How do you grip a protein surface where aspartates and glutamates surround a tryptophan, a leucine and some prolines? A binder has to cover the greasy parts while accommodating carboxylates that would rather stay in water. That is the problem our target, a bacterial ABC transporter permease, sets for a 72-residue minibinder.

Here is the target sequence: MPDNRPVFHILAVGWDHSAWQGGFYPDDLPEDWRLTYYANEVPMALWCKADEAQVESWIDDVEEGFRFYLALAGGGCDPVAVANLLGDNLGGVVVDSVVETTRTGNIPRFTLATKGQQLSEKVSPAYRLAAESLGDLRAQRALLESLAGQVPEGADVLLFIEGERMDMAVLKDLRQLAQLLGLA

And here is the starting design: LEGSFFMVRVIRDGTTLDLYMKRETHRNLLVVDDDGEIYEFETDEKTMKKILKEAFKNKDFTVEDVREILSR

Backbone model:
Amino acid sequence: MPDNRPVFHILAVGWDHSAWQGGFYPDDLPEDWRLTYYANEVPMALWCKADEAQVESWIDDVEEGFRFYLALAGGGCDPVAVANLLGDNLGGVVVDSVVETTRTGNIPRFTLATKGQQLSEKVSPAYRLAAESLGDLRAQRALLESLAGQVPEGADVLLFIEGERMDMAVLKDLRQLAQLLGLA
Amino acid sequence: LEGSFFMVRVIRDGTTLDLYMKRETHRNLLVVDDDGEIYEFETDEKTMKKILKEAFKNKDFTVEDVREILSR
């Protein structure tokens, strides 16, 4: 039987947050260890800007299966050059509109969307989530089921949670729930 | 452990290994088993990250895996 359910990729925006010290990160975790620590707990992240030297350092800090998603809002980097540096560690790029014509080659593209927005059958959407609205299992389940019902069949969907004071338990709980529901 | 920070606990079959890194050098890994035995290894930062990555993902990780990685 074909499985037409969407696949949700649930991730944080960045890893380099001093506000996470004493909570998600040990209170004295060195800054240059944040990515390695994050990647061992969450297998993917969204990032907005990097130069070539940063990207090479990042590959050393993560496992082979870790995926970076690059937000292309405002431009500033060549996604093909980034793909060459990251190889299989690049999960895709996020664009802020269908009008964005940035050349991405074979790199998977995700389009920013809002909850309730009508989507064409070919769109892989990306949604920005607020952690404070996802404080319990009921809210998390309601979100996942609602989105699963409105995204295209079999779509890859990015769900990213931002906020420097975000409780990473929310992100980890949502990821675990998505897996239990067969959506991740 | 004084002078280190906790990185990961590996739990298997009711036993644990706790891995710590010394704050000042980031080149000394401390491994503490259920009996309180402390094993200390010195290595470079790249190898340290490799050891910790294996410990995070491998529920059967042991002190011998540390020795094996260091012998490469």

All the structures and binding effects that follow are computed predictions, and none is an experimental measurement.

At the start, the binder's M7, M21, E45, M48, K49 and L52 gather around the target's W33. Binder F5, R23 and H26 meet the target loop from D28 to P30, while binder K49 and K53 reach the acidic stretch from D60 to E63. We compare each mutant with the working design, meaning the best one so far.

## F56H

The predicted effect of F56H on binding is neutral. F56, on the binder's first helix, rests against the target's N40. Histidine offers a smaller, more polar ring, but this mutant cannot be placed reliably, so contacts don't explain the result. We keep phenylalanine.

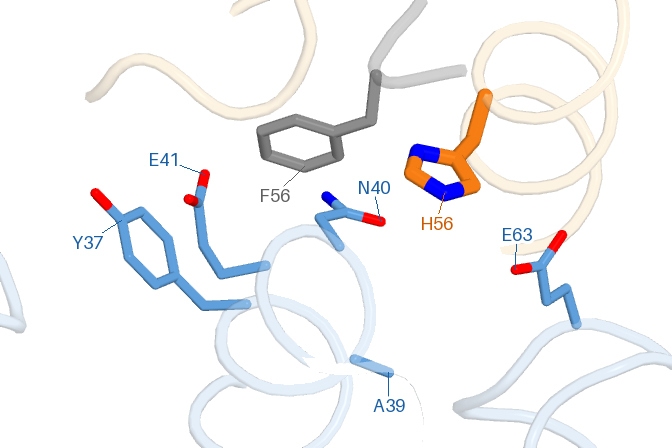
F56H is shown with the old side chain in gray, the new in orange, and target Y37, A39, N40, E41 and E63 in blue. Dashes in these pictures mark polar contacts in a single prediction; a bond that most other predictions lack is treated as absent in the text.

## F56I

The F56I mutant is modelled as about as good a binder as the working design. Isoleucine still touches target N40, so that contact apparently needs no ring. Elsewhere, binder M7 gains a backbone hydrogen bond to N40, binder R23 leaves target D28 for P30, and binder H26 loses P30. These changes may cancel, and we leave the mutation behind.

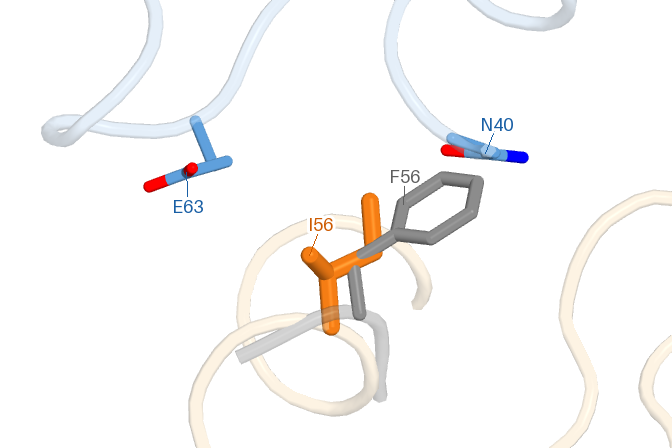
F56I appears with target N40 and E63, the old binder laid onto the new pose.

## M21L

Swapping in M21L is expected to leave binding about equally strong. M21, on the binder's second strand, lies against target W33. Leucine might supply a similar hydrophobic surface, though the mutant's placement is uncertain. Methionine stays.

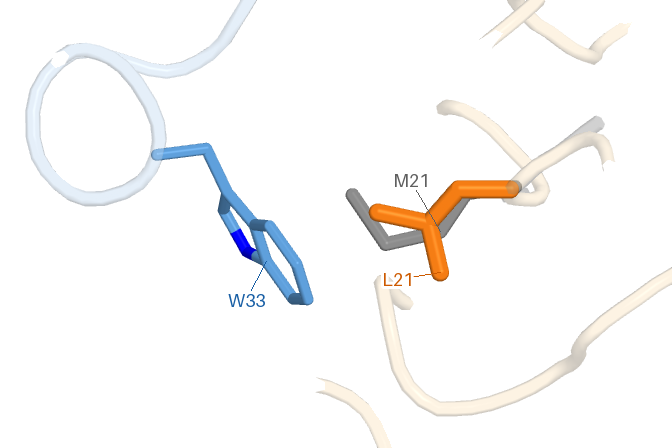
M21L is shown with target W33.

## K49Y

For K49Y, predicted affinity is lower than the working design's. This first-helix lysine lies along target W33, hydrogen-bonds to the backbone of D32 and forms a salt bridge with D61. We have no dependable pose for tyrosine, but losing a flexible, positively charged side chain beside those acids is a plausible cost. We keep lysine.

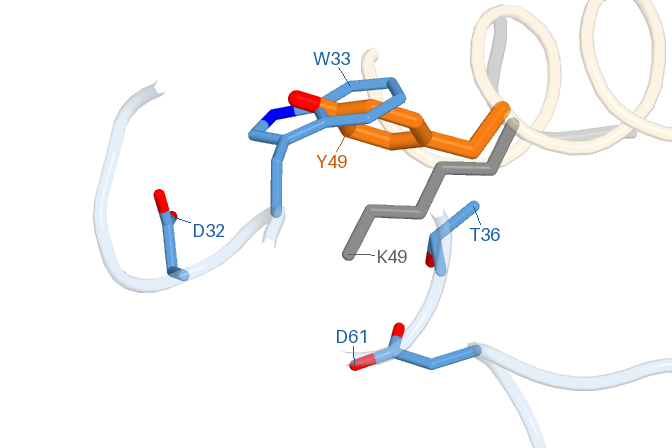
K49Y is laid onto the earlier design's pose, with target D32, W33, T36 and D61.

## F5R

The computed effect of F5R is a reduction in binding. F5, on the binder's first strand, covers target D28, L29 and P30. Arginine could in principle pair with the aspartate, but it may be a poor partner for the leucine and proline. Where it settles is unresolved, and we retain F5.

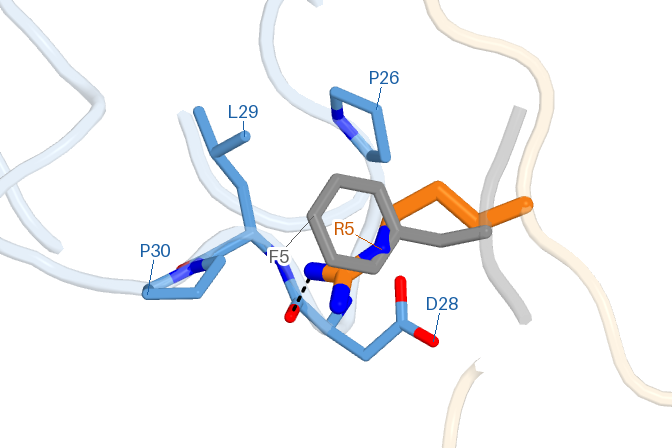
F5R is shown with target P26, D28, L29 and P30.

## L52D

The L52D mutant is predicted to bind worse than the working design. L52 reaches from the binder's first helix to target W33. The new geometry is uncertain, but putting a carboxylate against an indole, on an already acidic surface, is probably costly. Leucine stays.

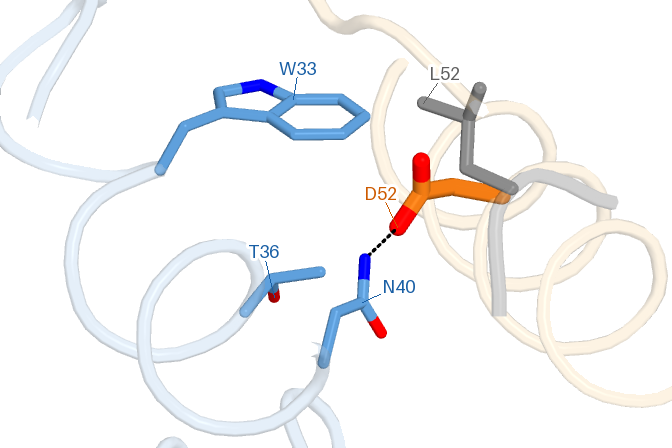
L52D is shown with target W33, T36 and N40.

## R23Y

Swapping in R23Y is expected to give a weaker binder. R23 sits in a binder loop and makes a salt bridge with target D28. Tyrosine replaces that charge with a bulky ring, and either change could matter; without a trustworthy pose we can't separate them. We keep arginine.

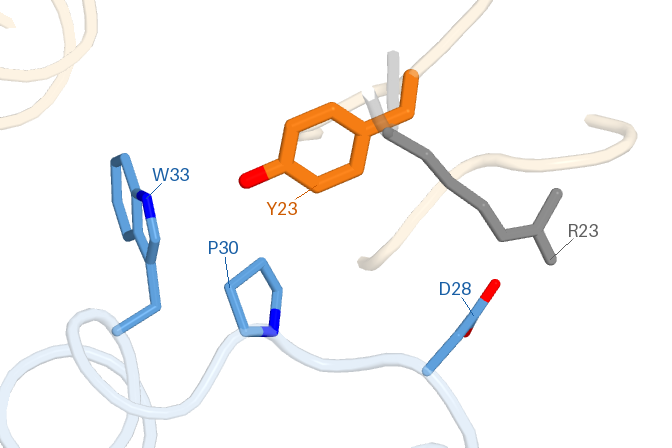
R23Y is shown with target D28, P30 and W33.

## M7V+L17F+R23Y

For M7V+L17F+R23Y, modelled affinity is lower. In the working design, M7 on the first strand touches target L29 and W33, L17 on the second has no lasting target contact, and R23 pairs with target D28. The mutant's contacts are unclear. R23Y alone could account for the loss, which leaves us unable to judge its companions. None is adopted.

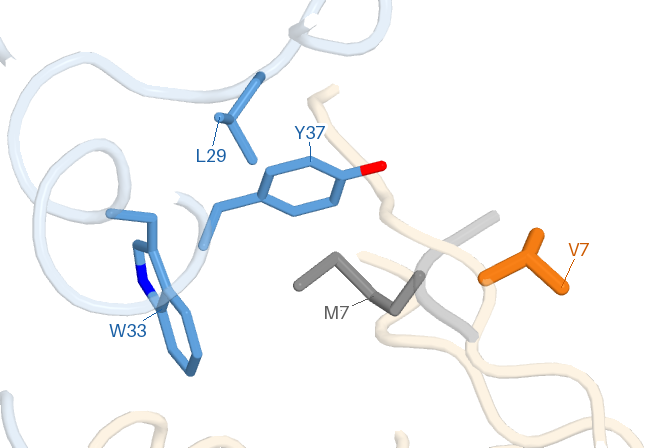
M7V is shown with target L29, W33 and Y37, the mutant laid onto the earlier design's pose.

## M21E+E45R+L52M

The predicted effect of M21E+E45R+L52M is reduced binding. All three original residues touch target W33, and E45, on the first helix, also hydrogen-bonds to it while sitting near the like charge of target D32. Arginine might relieve that repulsion, but glutamate at binder position 21 would bring a new charge toward the indole. No reliable structure lets us apportion blame, and we discard the set.

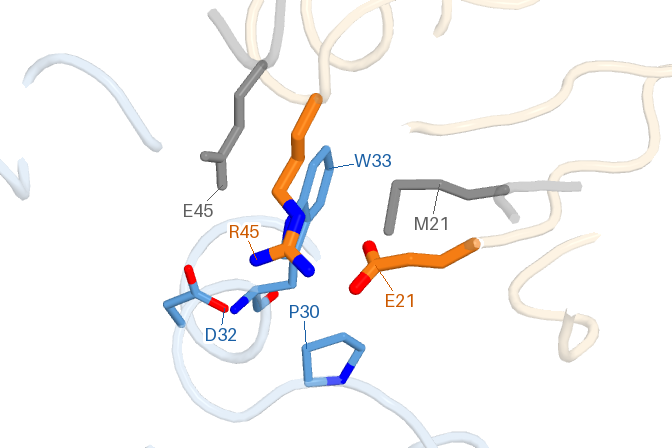
E45R and M21E are shown with target P30, D32 and W33, the mutant laid onto the earlier design's pose.

## F5L+R23Q+L52S

The F5L+R23Q+L52S mutant is computed to bind about as well as the working design. L5 keeps only target D28, Q23 makes no persistent contact, and S52 trades target W33 for a hydrogen bond to N40. The binder shifts, its H26 leaving target P30 and its E45 no longer resting against W33. Notice that the D28 salt bridge can go without a net penalty, perhaps because the new pose compensates. The working design is unchanged.

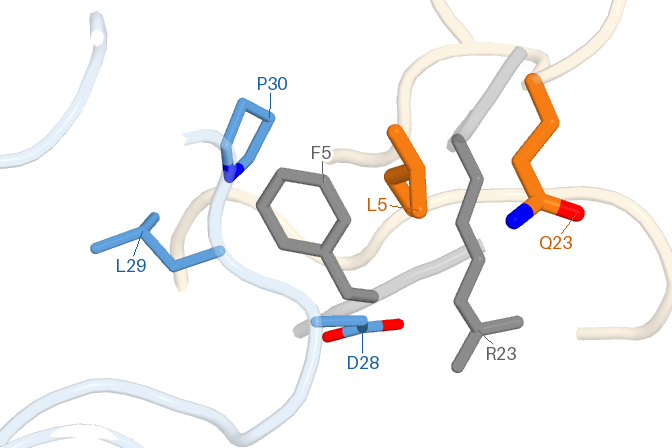
F5L and R23Q are shown with target D28, L29 and P30.

## F5W+R23Y+E45F

Swapping in F5W+R23Y+E45F is predicted to weaken binding. It enlarges the ring facing the target's D28 to P30 loop, and removes the side chains that bridged to D28 and hydrogen-bonded to W33. The resulting arrangement is uncertain. R23Y is again a suspect, though the others may contribute, and we take none forward.

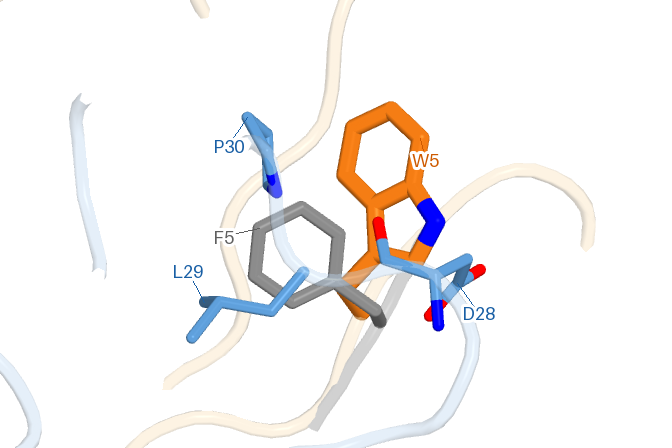
F5W is shown with target D28, L29 and P30, the mutant laid onto the earlier design's pose.

## V8A

For V8A, predicted affinity is higher than the working design's. V8, on the first strand, has no stable target contact, and alanine only grazes target N40. Around it, binder M7 gains a backbone hydrogen bond to N40, binder K59 gains a salt bridge with target E64, and binder E45 lets go of W33. The smaller side chain may let the strand settle more comfortably against the target. V8A joins the working design.

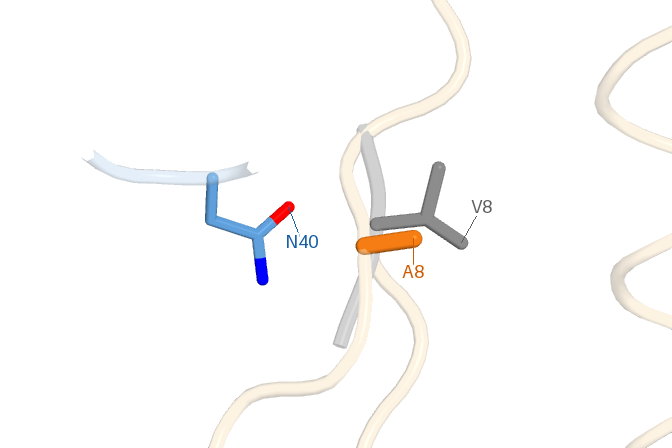
V8A appears with target N40, the old binder laid onto the new pose.

## E45Q

The modelled effect of E45Q on binding is a large improvement. In our new working design, E45 touches target P30 and remains close to the negative D32. Glutamine has nearly the same shape without the charge, and it hydrogen-bonds to target W33. The likely explanation is that we shed a repulsion and recover a polar contact together. We carry E45Q forward with V8A.

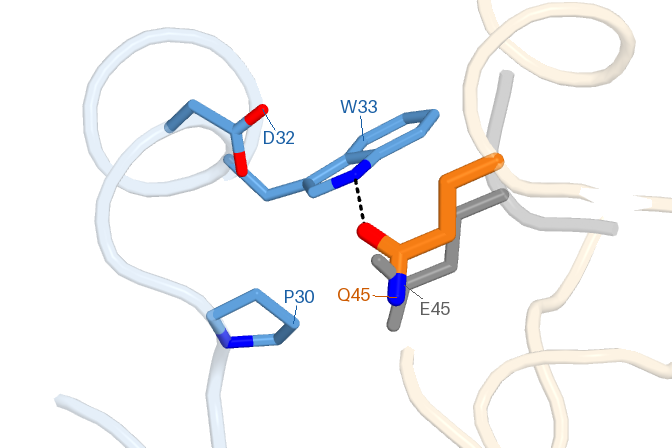
E45Q is shown with target P30, D32 and W33.

## M7V

The M7V mutant is expected to bind about as well as the working design. Valine preserves both the contact with target W33 and the backbone hydrogen bond to N40, while target P30 passes from binder F5 to M21. A shorter hydrophobic side chain seems sufficient, but brings no advantage, so we don't adopt it.

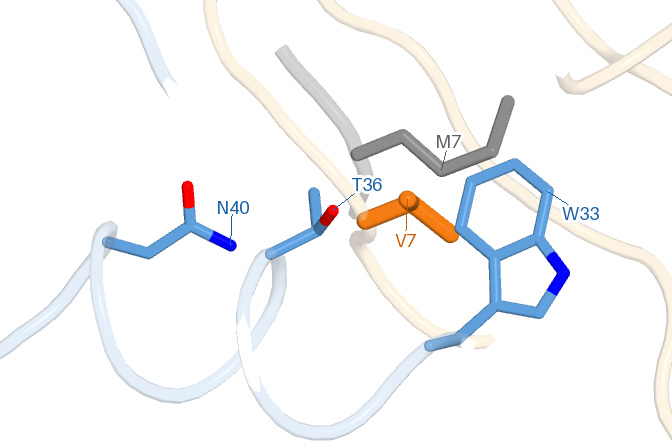
M7V is shown with target W33, T36 and N40.

## F56R

Swapping in F56R is computed to leave a weaker binder. By now, F56 lies against target D61, V62 and E63. Arginine retains V62 and E63 and hydrogen-bonds to the backbone of D60 and D61. Binder F6 gains a backbone hydrogen bond to target N40, and Q45 leans on W33, but binder E24 loses its backbone bond to target D28, and L52 loses T36. Perhaps the new bonds don't repay those losses and the cost of stripping water from arginine. We keep F56.

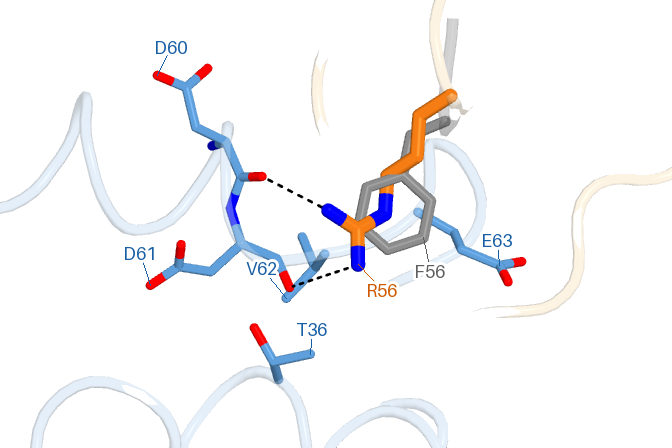
F56R is shown with target T36, D60, D61, V62 and E63.

## R23Y in a new background

For R23Y, now on top of V8A+E45Q, predicted affinity is far lower. Here arginine forms salt bridges with target D27 and D28. Tyrosine merely brushes D28, and binder F5 loses that residue too. This suggests that an uncharged ring is a poor match for the acidic loop. Arginine stays.

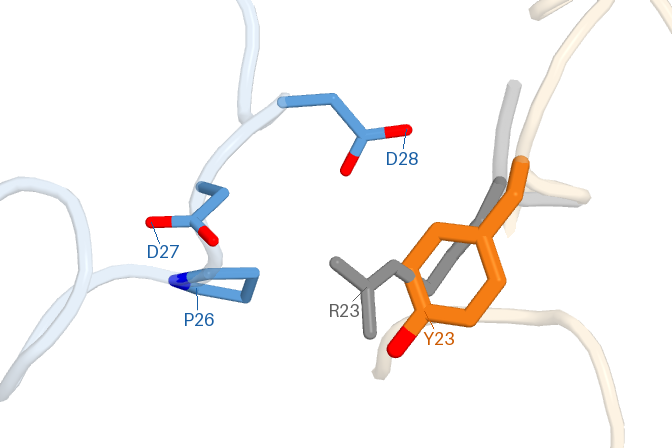
R23Y is shown with target P26, D27 and D28.

## M7L+D35G+D65N

The predicted effect of M7L+D35G+D65N is improved binding. L7 still touches target W33 but gives up the backbone hydrogen bond to N40. Binder R9 now makes such a bond, A8 settles against N40, and R12 pairs with target E63. Meanwhile binder F5, F6 and E24 lose contacts with target P30, N40 and D28, respectively.

Neither binder position 35, in a loop, nor 65, on the second helix, holds a target contact before or after. Removing their negative charges may ease the approach to an acidic surface, but we can't credit any one mutation. We keep all three.

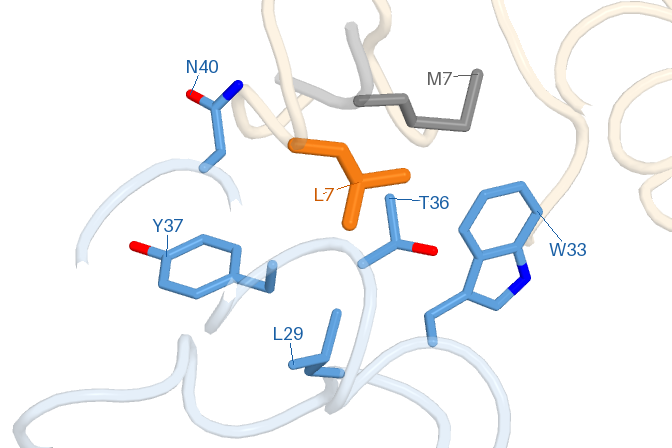
M7L is shown with target L29, W33, T36, Y37 and N40.

## What this target asks for

Our best design is M7L+V8A+D35G+E45Q+D65N. It is predicted to bind far better than the start, and its interface is modelled with confidence.

Here is its sequence: LEGSFFLARVIRDGTTLDLYMKRETHRNLLVVDDGGEIYEFETDQKTMKKILKEAFKNKDFTVENVREILSR

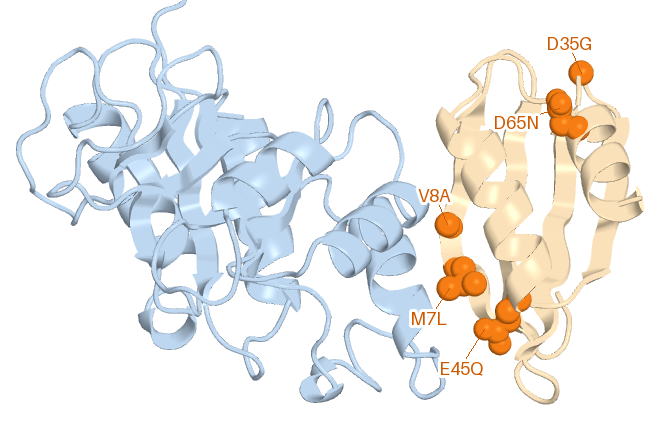
The whole final complex has the target in pale blue and the binder in pale orange, with side chains that differ from the start as orange spheres.

The predictions favor a largely hydrophobic pocket around target W33, built from binder L7, L19, M21, M48 and L52, with N28 alongside. Position 7 accepts methionine, valine or leucine, and position 21 tolerates leucine. At position 45, near target D32, they strongly favor neutral, hydrogen-bonding glutamine over glutamate. They also favor a small residue at position 8, where the binder's strand meets target N40.

Around that center, the favored design answers acids with bases: binder R23 pairs with target D28, K49 with D61, K53 and K57 with D60, and R12 with E63 and E64. Binder F5 and F56 cover the flanking loops, and arginine at either position lowers predicted binding, so positive charge has to be placed with care.

The predictions also advise against tyrosine at binder positions 23 and 49, and aspartate at 52. What they favor is an uncharged lining against the tryptophan, with long, basic side chains reaching out to the carboxylates around it.